# An antibody Fv against an archaeal plasmid stabilization protein

The starting design was an antibody Fv set against the helices of an archaeal plasmid stabilization protein. Its structures and binding, here and throughout, came from computational prediction and were never measured.

Target sequence: MKVYKGKIKKKITIKLIGDAEKAFRELNRIVGEEYIKGVTNSKEITLLGAISRIFDIISINPFYGENAKKDLIPAEYKQKYDASNLFIVDLPDYWRMVYTLESDEIEIIAFVLDIIDHKGYNKKFRFRKR

Starting design: VH: EVQLVESGGGLVRPGRSLRLSCTVSGFDLDEYAMSWVRQAPGKGLEWISFIFSEFAGSTKEYAASVKGRFTISRDDSKNIAYLQMNSLKTEDTAVYYCTRDAGRKWLFFRVRGFGVWGQGTTVTVSS VL: DIQMTQSPSSLSASVGDRVTITCRTSQDINNYLAWYQQKPGKAPKLLIFDAKNLETGVPSRFSGSGSGTVFTLTISSLQPEDFAAYYCQQYFKGHLTFGQGTRLEIK

Folding the sequences together gives this model.
Amino acid sequence: MKVYKGKIKKKITIKLIGDAEKAFRELNRIVGEEYIKGVTNSKEITLLGAISRIFDIISINPFYGENAKKDLIPAEYKQKYDASNLFIVDLPDYWRMVYTLESDEIEIIAFVLDIIDHKGYNKKFRFRKR
Amino acid sequence: EVQLVESGGGLVRPGRSLRLSCTVSGFDLDEYAMSWVRQAPGKGLEWISFIFSEFAGSTKEYAASVKGRFTISRDDSKNIAYLQMNSLKTEDTAVYYCTRDAGRKWLFFRVRGFGVWGQGTTVTVSS
Amino acid sequence: DIQMTQSPSSLSASVGDRVTITCRTSQDINNYLAWYQQKPGKAPKLLIFDAKNLETGVPSRFSGSGSGTVFTLTISSLQPEDFAAYYCQQYFKGHLTFGQGTRLEIK
Repeated sequence: MKVYKGKIKKKITIKLIGDAEKAFRELNRIVGEEYIKGVTNSKEITLLGAISRIFDIISINPFYGENAKKDLIPAEYKQKYDASNLFIVDLPDYWRMVYTLESDEIEIIAFVLDIIDHKGYNKKFRFRKR
Repeated sequence: EVQLVESGGGLVRPGRSLRLSCTVSGFDLDEYAMSWVRQAPGKGLEWISFIFSEFAGSTKEYAASVKGRFTISRDDSKNIAYLQMNSLKTEDTAVYYCTRDAGRKWLFFRVRGFGVWGQGTTVTVSS
Repeated sequence: DIQMTQSPSSLSASVGDRVTITCRTSQDINNYLAWYQQKPGKAPKLLIFDAKNLETGVPSRFSGSGSGTVFTLTISSLQPEDFAAYYCQQYFKGHLTFGQGTRLEIK
């Protein structure tokens, strides 16, 4: 059997797991409460809108994020999620989205692992330099 | 295919309680907000409650006319939404509809237009 | 709560007529407005969402327009099956509200 080399389209699926799922649910909860009150502008609304747009982009191009060098992948992601690659996307106000790709013959799954603020990102990625 | 079926309506005396159920089929409830809308005989439509998708924390809201007396809930594993109606009054007499929100991928934080309706269940509150 | 006022409250028209129903809101609701049709003894049916977008399966003679505080539903050529009540509804923010309704009778 020959290895895939080109234009075979695979189904692309986005899944939120772990800390990313928790953060995404909390963000939706906060914006939902803002909706009840009639709030139309907030940093949470802006962040959730940006995340939604990035999911649309990744659904077409799963390699959209900046690919982290393998030796710079924090141990947390390898231990907790068995991640062998990471992609990082900038979000408003120095937030970051972190995802990993897994694929087989028929699909690519983008597992979203973290949606974190600037402080959380620096803490996790700063300690990797050791 | 997509279907909502209300049940649990009937005749009750004022001050009593009643629980309505909304059984859904043809879709998974967990991604959708659900609402209850009622219509008194010969009157217009009145929204009374919604509950968000669990993806947005299942947050609930109520019309002032029922807040404190009615409780909306959901059991996504059974594909059923509920309306618990306590301290019923004669002005609660109506046909009660459950409705599914139109929904939007990734943005579970609001209710939009009601694209799917059940056929309704009648609640009559009378002495 | 956002108050929704429809005009007219009722009207009669002939098959083939152009009919316009107006919904006015007590505050700016952007485009977060839906229109529903309800026939006697039946559940409401969504016609228009986000002020202007036609729901799937709804005949193209129905159209919506407006934004902010004034919205209209138009039926370009009235058919016998269009005899019904029509409701506008806002979903700009929680406590959702409906207009009082408009009864359309076919002469």

Numbering runs sequentially along each chain. Binder residues are marked VH or VL, and unmarked residues belong to the target.

In CDR-H3, VH Trp106 lay against a hydrophobic patch of Ile14, Leu16, Phe24 and Phe55. CDR-H2 followed the helix from Phe24 to Ile36, where VH Glu54 formed a salt bridge with Arg25. Both loops met CDR-L3 around Tyr35, and CDR-L3 continued to Gly38 and Thr40 in the adjoining target loop.

Each trial was compared with the baseline, the best design up to that point. Swaps came in pairs, so their separate effects could only be inferred.

## CDR-H3 and its neighbours along the helices

Trial 1 set VH Phe52Asp + VH Leu107Phe against the baseline, and its predicted binding was far inferior. VH Phe52 had covered Gly32, Tyr35 and Ile36, while VH Leu107 had rested on Ser52. The variant could not be placed reliably, leaving its contacts unknown. A charge on that nonpolar surface, or crowding by the new ring, might have been responsible.

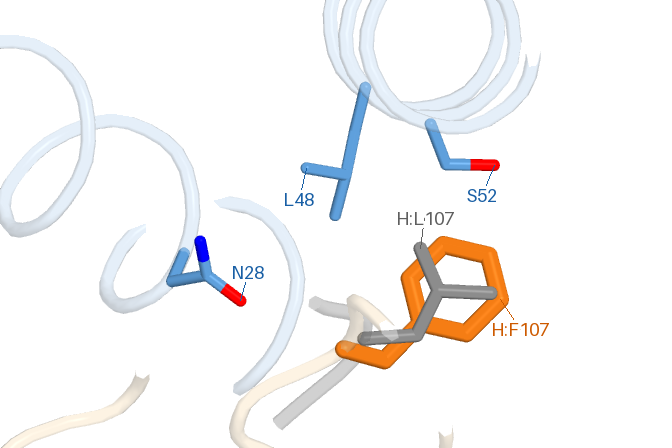
VH Leu107Phe near Asn28, Leu48 and Ser52, with the old side chain gray, the new one orange and target residues blue. Throughout, dashed lines are the polar contacts of just the one model drawn; the discussion ignores those that don't recur across predictions.

According to the model, VH Phe108Tyr + VL Tyr91His, in trial 2, increased binding. VH Tyr108 kept its predecessor's packing and backbone hydrogen bond with Asn28 and also reached Phe24. VH Trp106 gained a backbone bond to Asn28, while VL His91 preserved the one to Tyr35. The added contacts suggested a closer fit of CDR-H3, and both swaps entered the baseline.

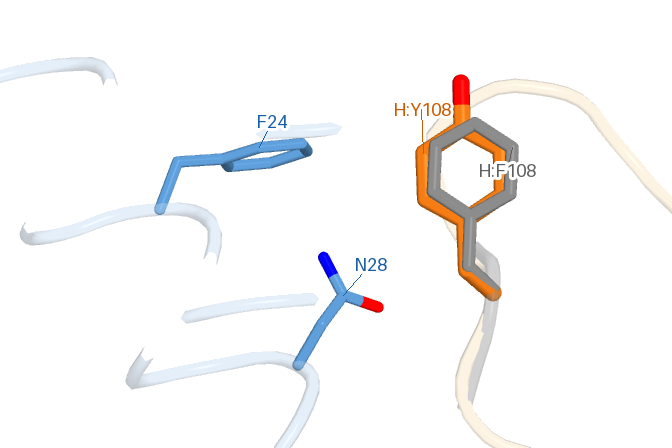
VH Phe108Tyr beside Phe24 and Asn28.

Trial 3, VH Gly57Asn + VH Phe109Met: a much worse predicted binder. In CDR-H2, VH Asn57 only grazed Arg25 and Arg29, much as glycine had grazed Arg29. VH Met109 kept Val31 but lost the ring's contact with Leu48. VH Trp106 also lost Leu16, Phe24 and its Asn28 bond, suggesting a disturbance beyond the swapped sites.

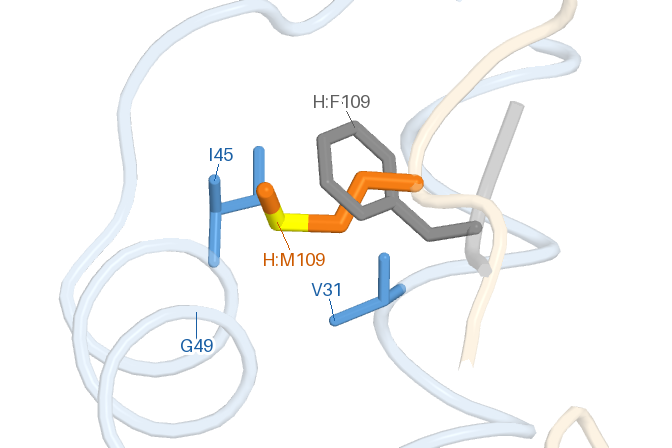
VH Phe109Met near Val31, Ile45 and Gly49, with the old binder overlaid on the new pose.

In trial 4, VH Gly57Tyr + VH Trp106Ile was computed to bind far more weakly than the baseline. No trustworthy pose emerged, so any explanation was tentative. Isoleucine probably could not span the patch covered by tryptophan's broad ring, though adding bulk at VH 57 may also have hurt.

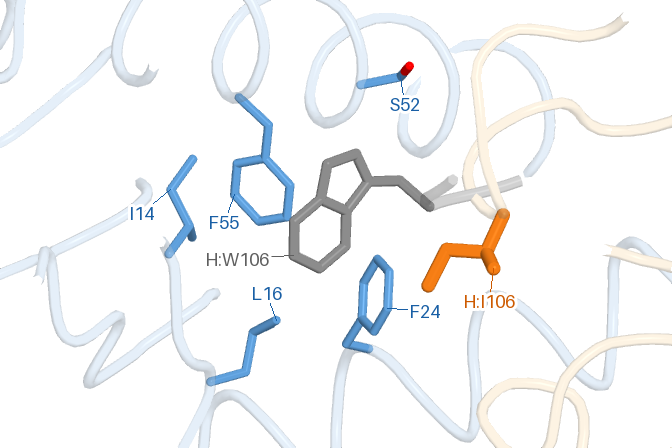
VH Trp106Ile with Ile14, Leu16, Phe24, Ser52 and Phe55.

The model indicated that trial 5, VH Trp106Tyr + VL Lys93Ser, sharply decreased binding. The pose shifted: VH Tyr106 left Ile14, Leu16 and Phe24, lost the Asn28 bond, and settled by Ser52, Phe55 and Asp56. VH Phe55 moved from Arg25 into the hydrophobic patch, and VL Ser93 traded Gly38 packing for a hydrogen bond to the Ile36 backbone. A smaller, more polar ring apparently could not stand in for tryptophan.

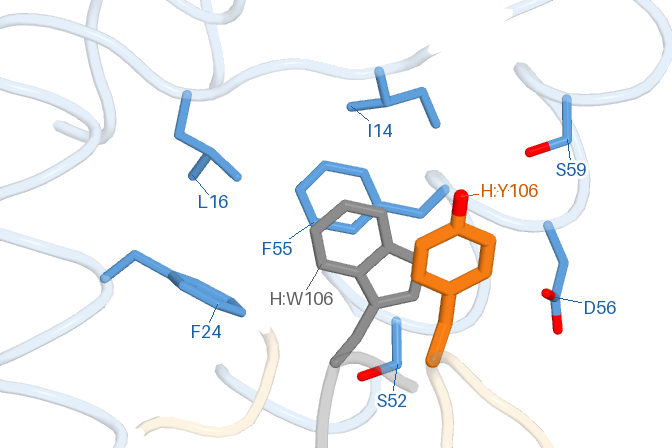
VH Trp106Tyr among Ile14, Leu16, Phe24, Ser52, Phe55, Asp56 and Ser59.

## Around Tyr35 and the adjoining loop

Trial 6, VL His91Trp + VL Phe92Trp: a worse binder in the prediction. VL Trp91 added packing on Tyr35 to the existing backbone bond, and VL Trp92 reached Gly38 as well as Thr40. However, VH Phe50 lost Tyr35 and Ile36, and VH Trp106 lost its Asn28 bond. The larger rings seemed to gain contact at the expense of VH.

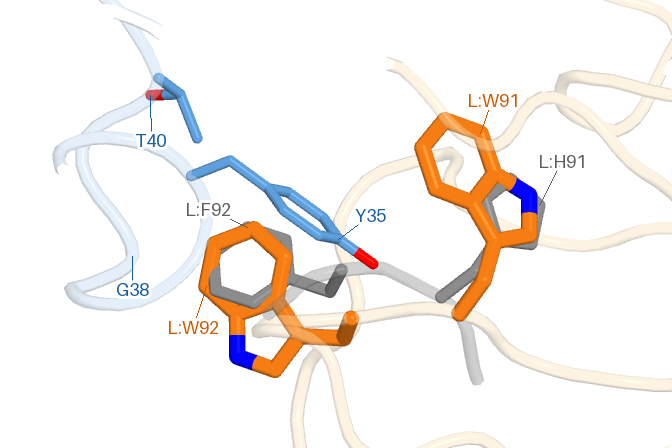
VL His91Trp + VL Phe92Trp beside Tyr35, Gly38 and Thr40.

Against the baseline, VH Phe55Ala + VH Arg110Lys showed inferior predicted binding in trial 7. Alanine gave up the packing on Arg25, and lysine made no lasting target contact where arginine had lain against Tyr35. VH Val111 exchanged its Tyr35 backbone bond for packing. Charge alone seemed insufficient at VH 110, perhaps because arginine's flat guanidinium group suits an aromatic neighbour.

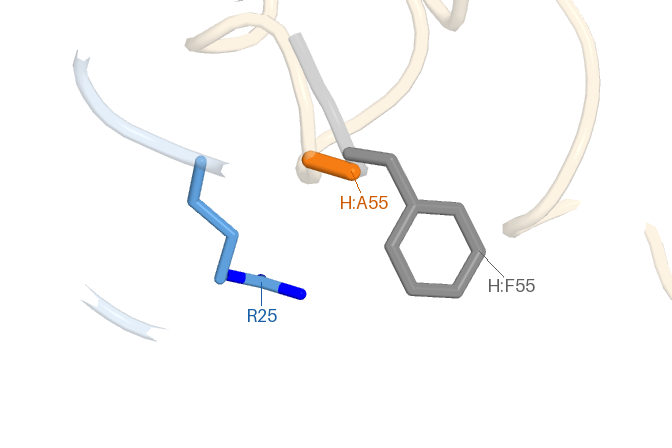
VH Phe55Ala next to Arg25.

In the model, trial 8's VL Phe92Leu + VL Lys93Arg decreased binding. VL Leu92 still packed on Thr40 and VL Arg93 on Gly38, as their predecessors had, so the contacts did not explain the decline.

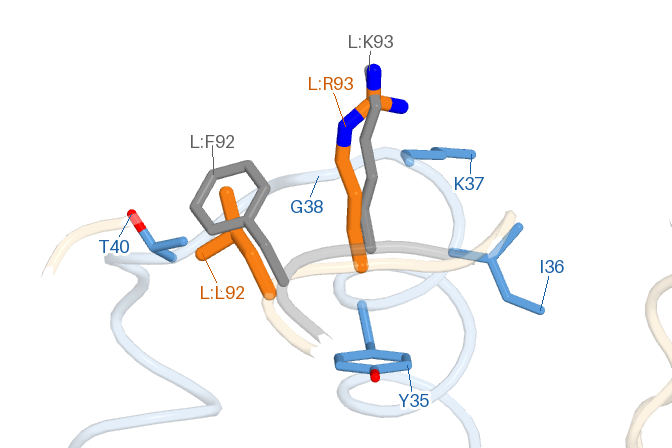
VL Phe92Leu + VL Lys93Arg along Tyr35, Ile36, Lys37, Gly38 and Thr40.

Trial 9, VH Arg110Asn + VL Gly94Ser: a far poorer binder by prediction. The short asparagine lost the packing on Tyr35, while serine, like glycine, only brushed Tyr35 and Ile36. The backbone bonds from VH Trp106 to Asn28 and VH Val111 to Tyr35 disappeared, hinting that VH Arg110 had also helped position its loop.

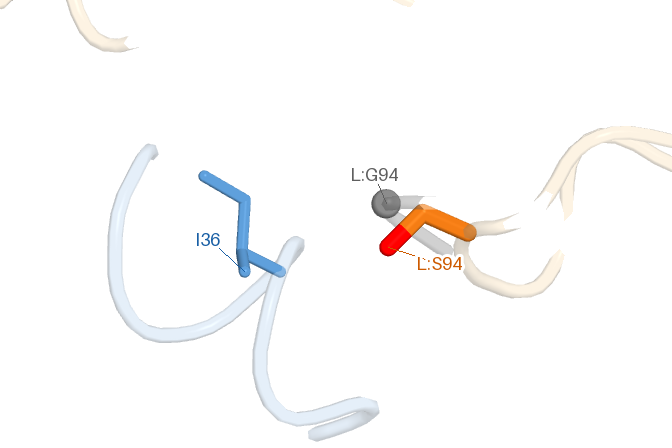
VL Gly94Ser beside Ile36.

## From Arg25 to Ile36

Trial 10 compared VH Glu54Gly + VH Phe55Leu with the baseline, and modelled binding was inferior. Glycine kept the backbone bond to Arg25 but had no carboxylate for the salt bridge. Leucine replaced Arg25 packing with a backbone bond to Asn28, while VH Trp106 lost its own bond there. Releasing both side-chain holds on Arg25 was a plausible cause.

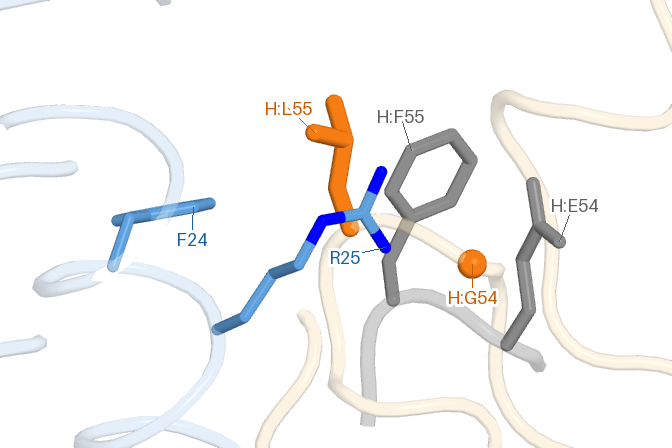
VH Glu54Gly + VH Phe55Leu near Phe24 and Arg25.

According to the model, VH Gly57Lys + VH Val111Leu greatly decreased binding in trial 11. Lysine packed on Arg25 and Arg29 and formed a salt bridge with Glu26, but brought its positive charge close to Arg29. Leucine packed on Tyr35 in place of valine's backbone bond, and VH Trp106 lost its Asn28 bond. Repulsion may have contributed, but neutral replacements had also accompanied large losses, suggesting that VH 57 needed glycine's small size or flexibility.

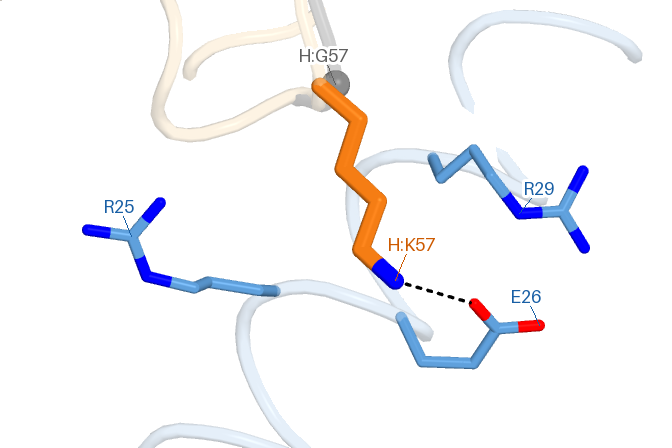
VH Gly57Lys facing Arg25, Glu26 and Arg29.

Trial 12, VH Phe50Tyr + VH Arg110Ile: a much weaker predicted binder. Both new residues still packed on Tyr35, but VH Tyr50 lost Ile36, which VH Thr59 now touched, and VH Val111 lost its backbone bond. The added hydroxyl may have suited nonpolar Ile36 poorly, and isoleucine may have supported CDR-H3 less well than arginine.

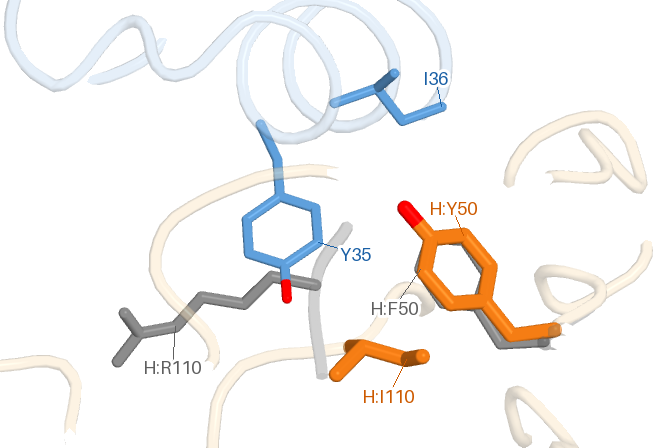
VH Phe50Tyr + VH Arg110Ile against Tyr35 and Ile36.

When VH Phe52Leu + VH Glu54Asp was set against the baseline in trial 13, its predicted binding was superior. The shorter aspartate retained the salt bridge and backbone bond with Arg25. Leucine merely skimmed Gly32, giving up the ring's packing there and on Tyr35 and Ile36. The contacts did not account for the gain, but an aromatic ring appeared dispensable at VH 52. Both swaps were carried forward.

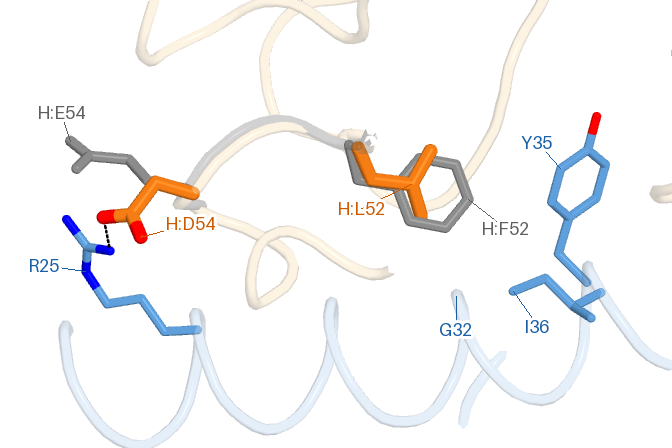
VH Phe52Leu + VH Glu54Asp with Arg25, Gly32, Tyr35 and Ile36.

The model suggested that trial 14, VH Phe55Gly + VH Ala56Ile, strongly reduced binding. Glycine hardly reached Arg25, and isoleucine packed there instead of on alanine's partner, Asn28. VH Asp54 lost its salt bridge and backbone bond with Arg25, and VH Trp106 its Asn28 bond. Moving the bulk one position along had probably unseated CDR-H2.

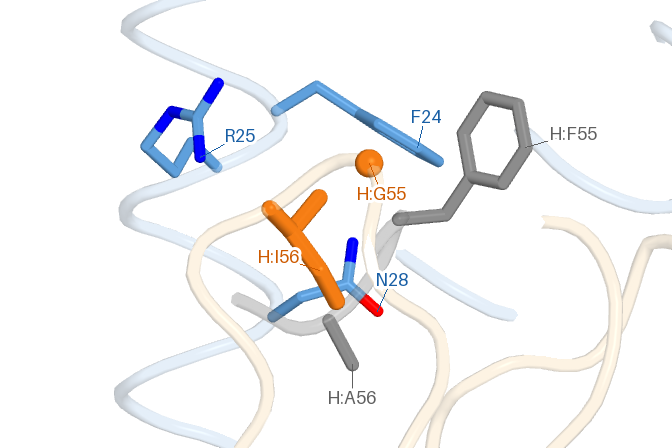
VH Phe55Gly + VH Ala56Ile near Phe24, Arg25 and Asn28, with the old binder overlaid on the new pose.

## Across the Asn28 face toward Leu48 and Ser52

Trial 15, VH Leu107Ser + VH Val111Gln: a far worse binder as computed. Serine hydrogen-bonded to Ser52 but gave up leucine's packing there and on Leu48. Glutamine scarcely met Tyr35 and lacked valine's backbone bond, while VH Trp106 lost Leu16 and its Asn28 bond. One new polar contact seemed a poor exchange for a close nonpolar fit.

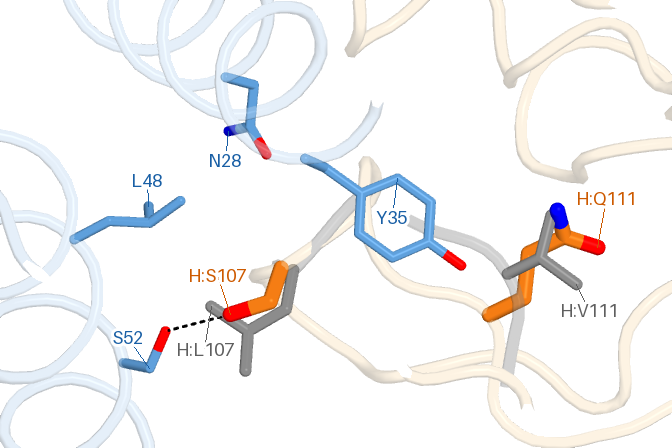
VH Leu107Ser + VH Val111Gln with Asn28, Tyr35, Leu48 and Ser52.

In trial 16, VH Phe109Gly + VL His91Tyr was predicted to bind better than the baseline. Glycine surrendered the packing on Val31 and Leu48 and only brushed the helix from Asn28 to Tyr35, while VH Trp106 regained Ser52. The restored VL Tyr91 kept the backbone bond to Tyr35. Removing a side chain, which methionine had not done, may have let CDR-H3 settle more comfortably. Both swaps joined the baseline.

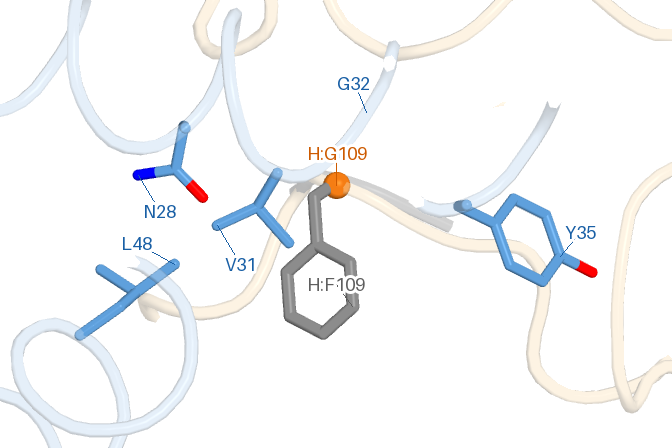
VH Phe109Gly near Asn28, Val31, Gly32, Tyr35 and Leu48.

According to the model, VH Phe55Thr + VL Tyr91Trp decreased binding in trial 17. Threonine touched Phe24 and Asn28 as well as Arg25, and tryptophan kept the backbone bond to Tyr35. VH Val111 exchanged packing on Tyr35 for a backbone bond, but VH Trp106 again lost its Asn28 bond, which may have outweighed the additions.

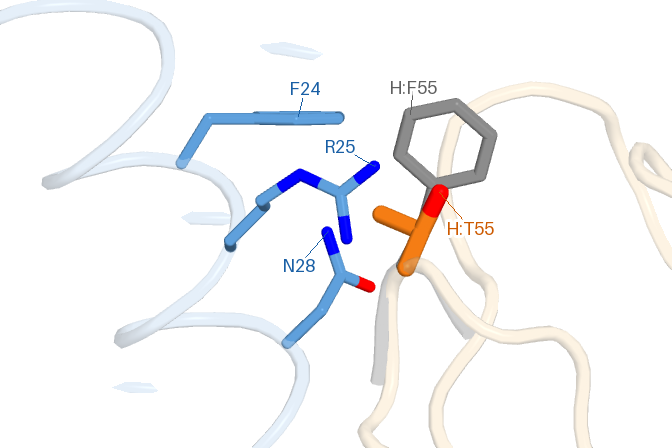
VH Phe55Thr beside Phe24, Arg25 and Asn28.

## The interface as a whole

The best design came from trial 16 and carried VH Phe52Leu + VH Glu54Asp + VH Phe108Tyr + VH Phe109Gly, with VL back at its starting sequence. It was predicted to bind far better than the start, with a confidently modelled interface that included a salt bridge from VH Arg104 to Asp56.

Final design: VH: EVQLVESGGGLVRPGRSLRLSCTVSGFDLDEYAMSWVRQAPGKGLEWISFILSDFAGSTKEYAASVKGRFTISRDDSKNIAYLQMNSLKTEDTAVYYCTRDAGRKWLYGRVRGFGVWGQGTTVTVSS VL: DIQMTQSPSSLSASVGDRVTITCRTSQDINNYLAWYQQKPGKAPKLLIFDAKNLETGVPSRFSGSGSGTVFTLTISSLQPEDFAAYYCQQYFKGHLTFGQGTRLEIK

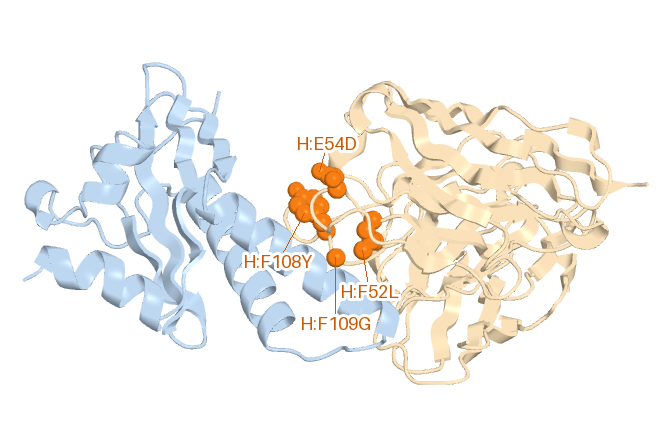
The whole final complex, with the target pale blue, the binder pale orange and side chains that differ from the start as orange spheres.

The predictions favored a broad tryptophan at VH 106 on the hydrophobic patch, leucine at VH 107 against Leu48 and Ser52, and tyrosine at VH 108 against Phe24 and Asn28. The backbone bond from VH Trp106 to Asn28 vanished in many weaker variants. At Arg25, they favored an acid at VH 54 beside phenylalanine at VH 55. Around Tyr35 and Ile36, they favored VH Phe50, VH Arg110, VH Val111 and tyrosine or histidine at VL 91, with VL Phe92 and VL Lys93 on the adjoining loop.

Elsewhere, smaller residues suited the predictions: leucine at VH 52, alanine at VH 56, and glycine at VH 57 and VH 109. With the caution that every swap had a partner, the changes to avoid were side chains at VH 57, tryptophan at VL 91, polar replacements for nonpolar packing, and extra contacts that displaced CDR-H3 from Asn28.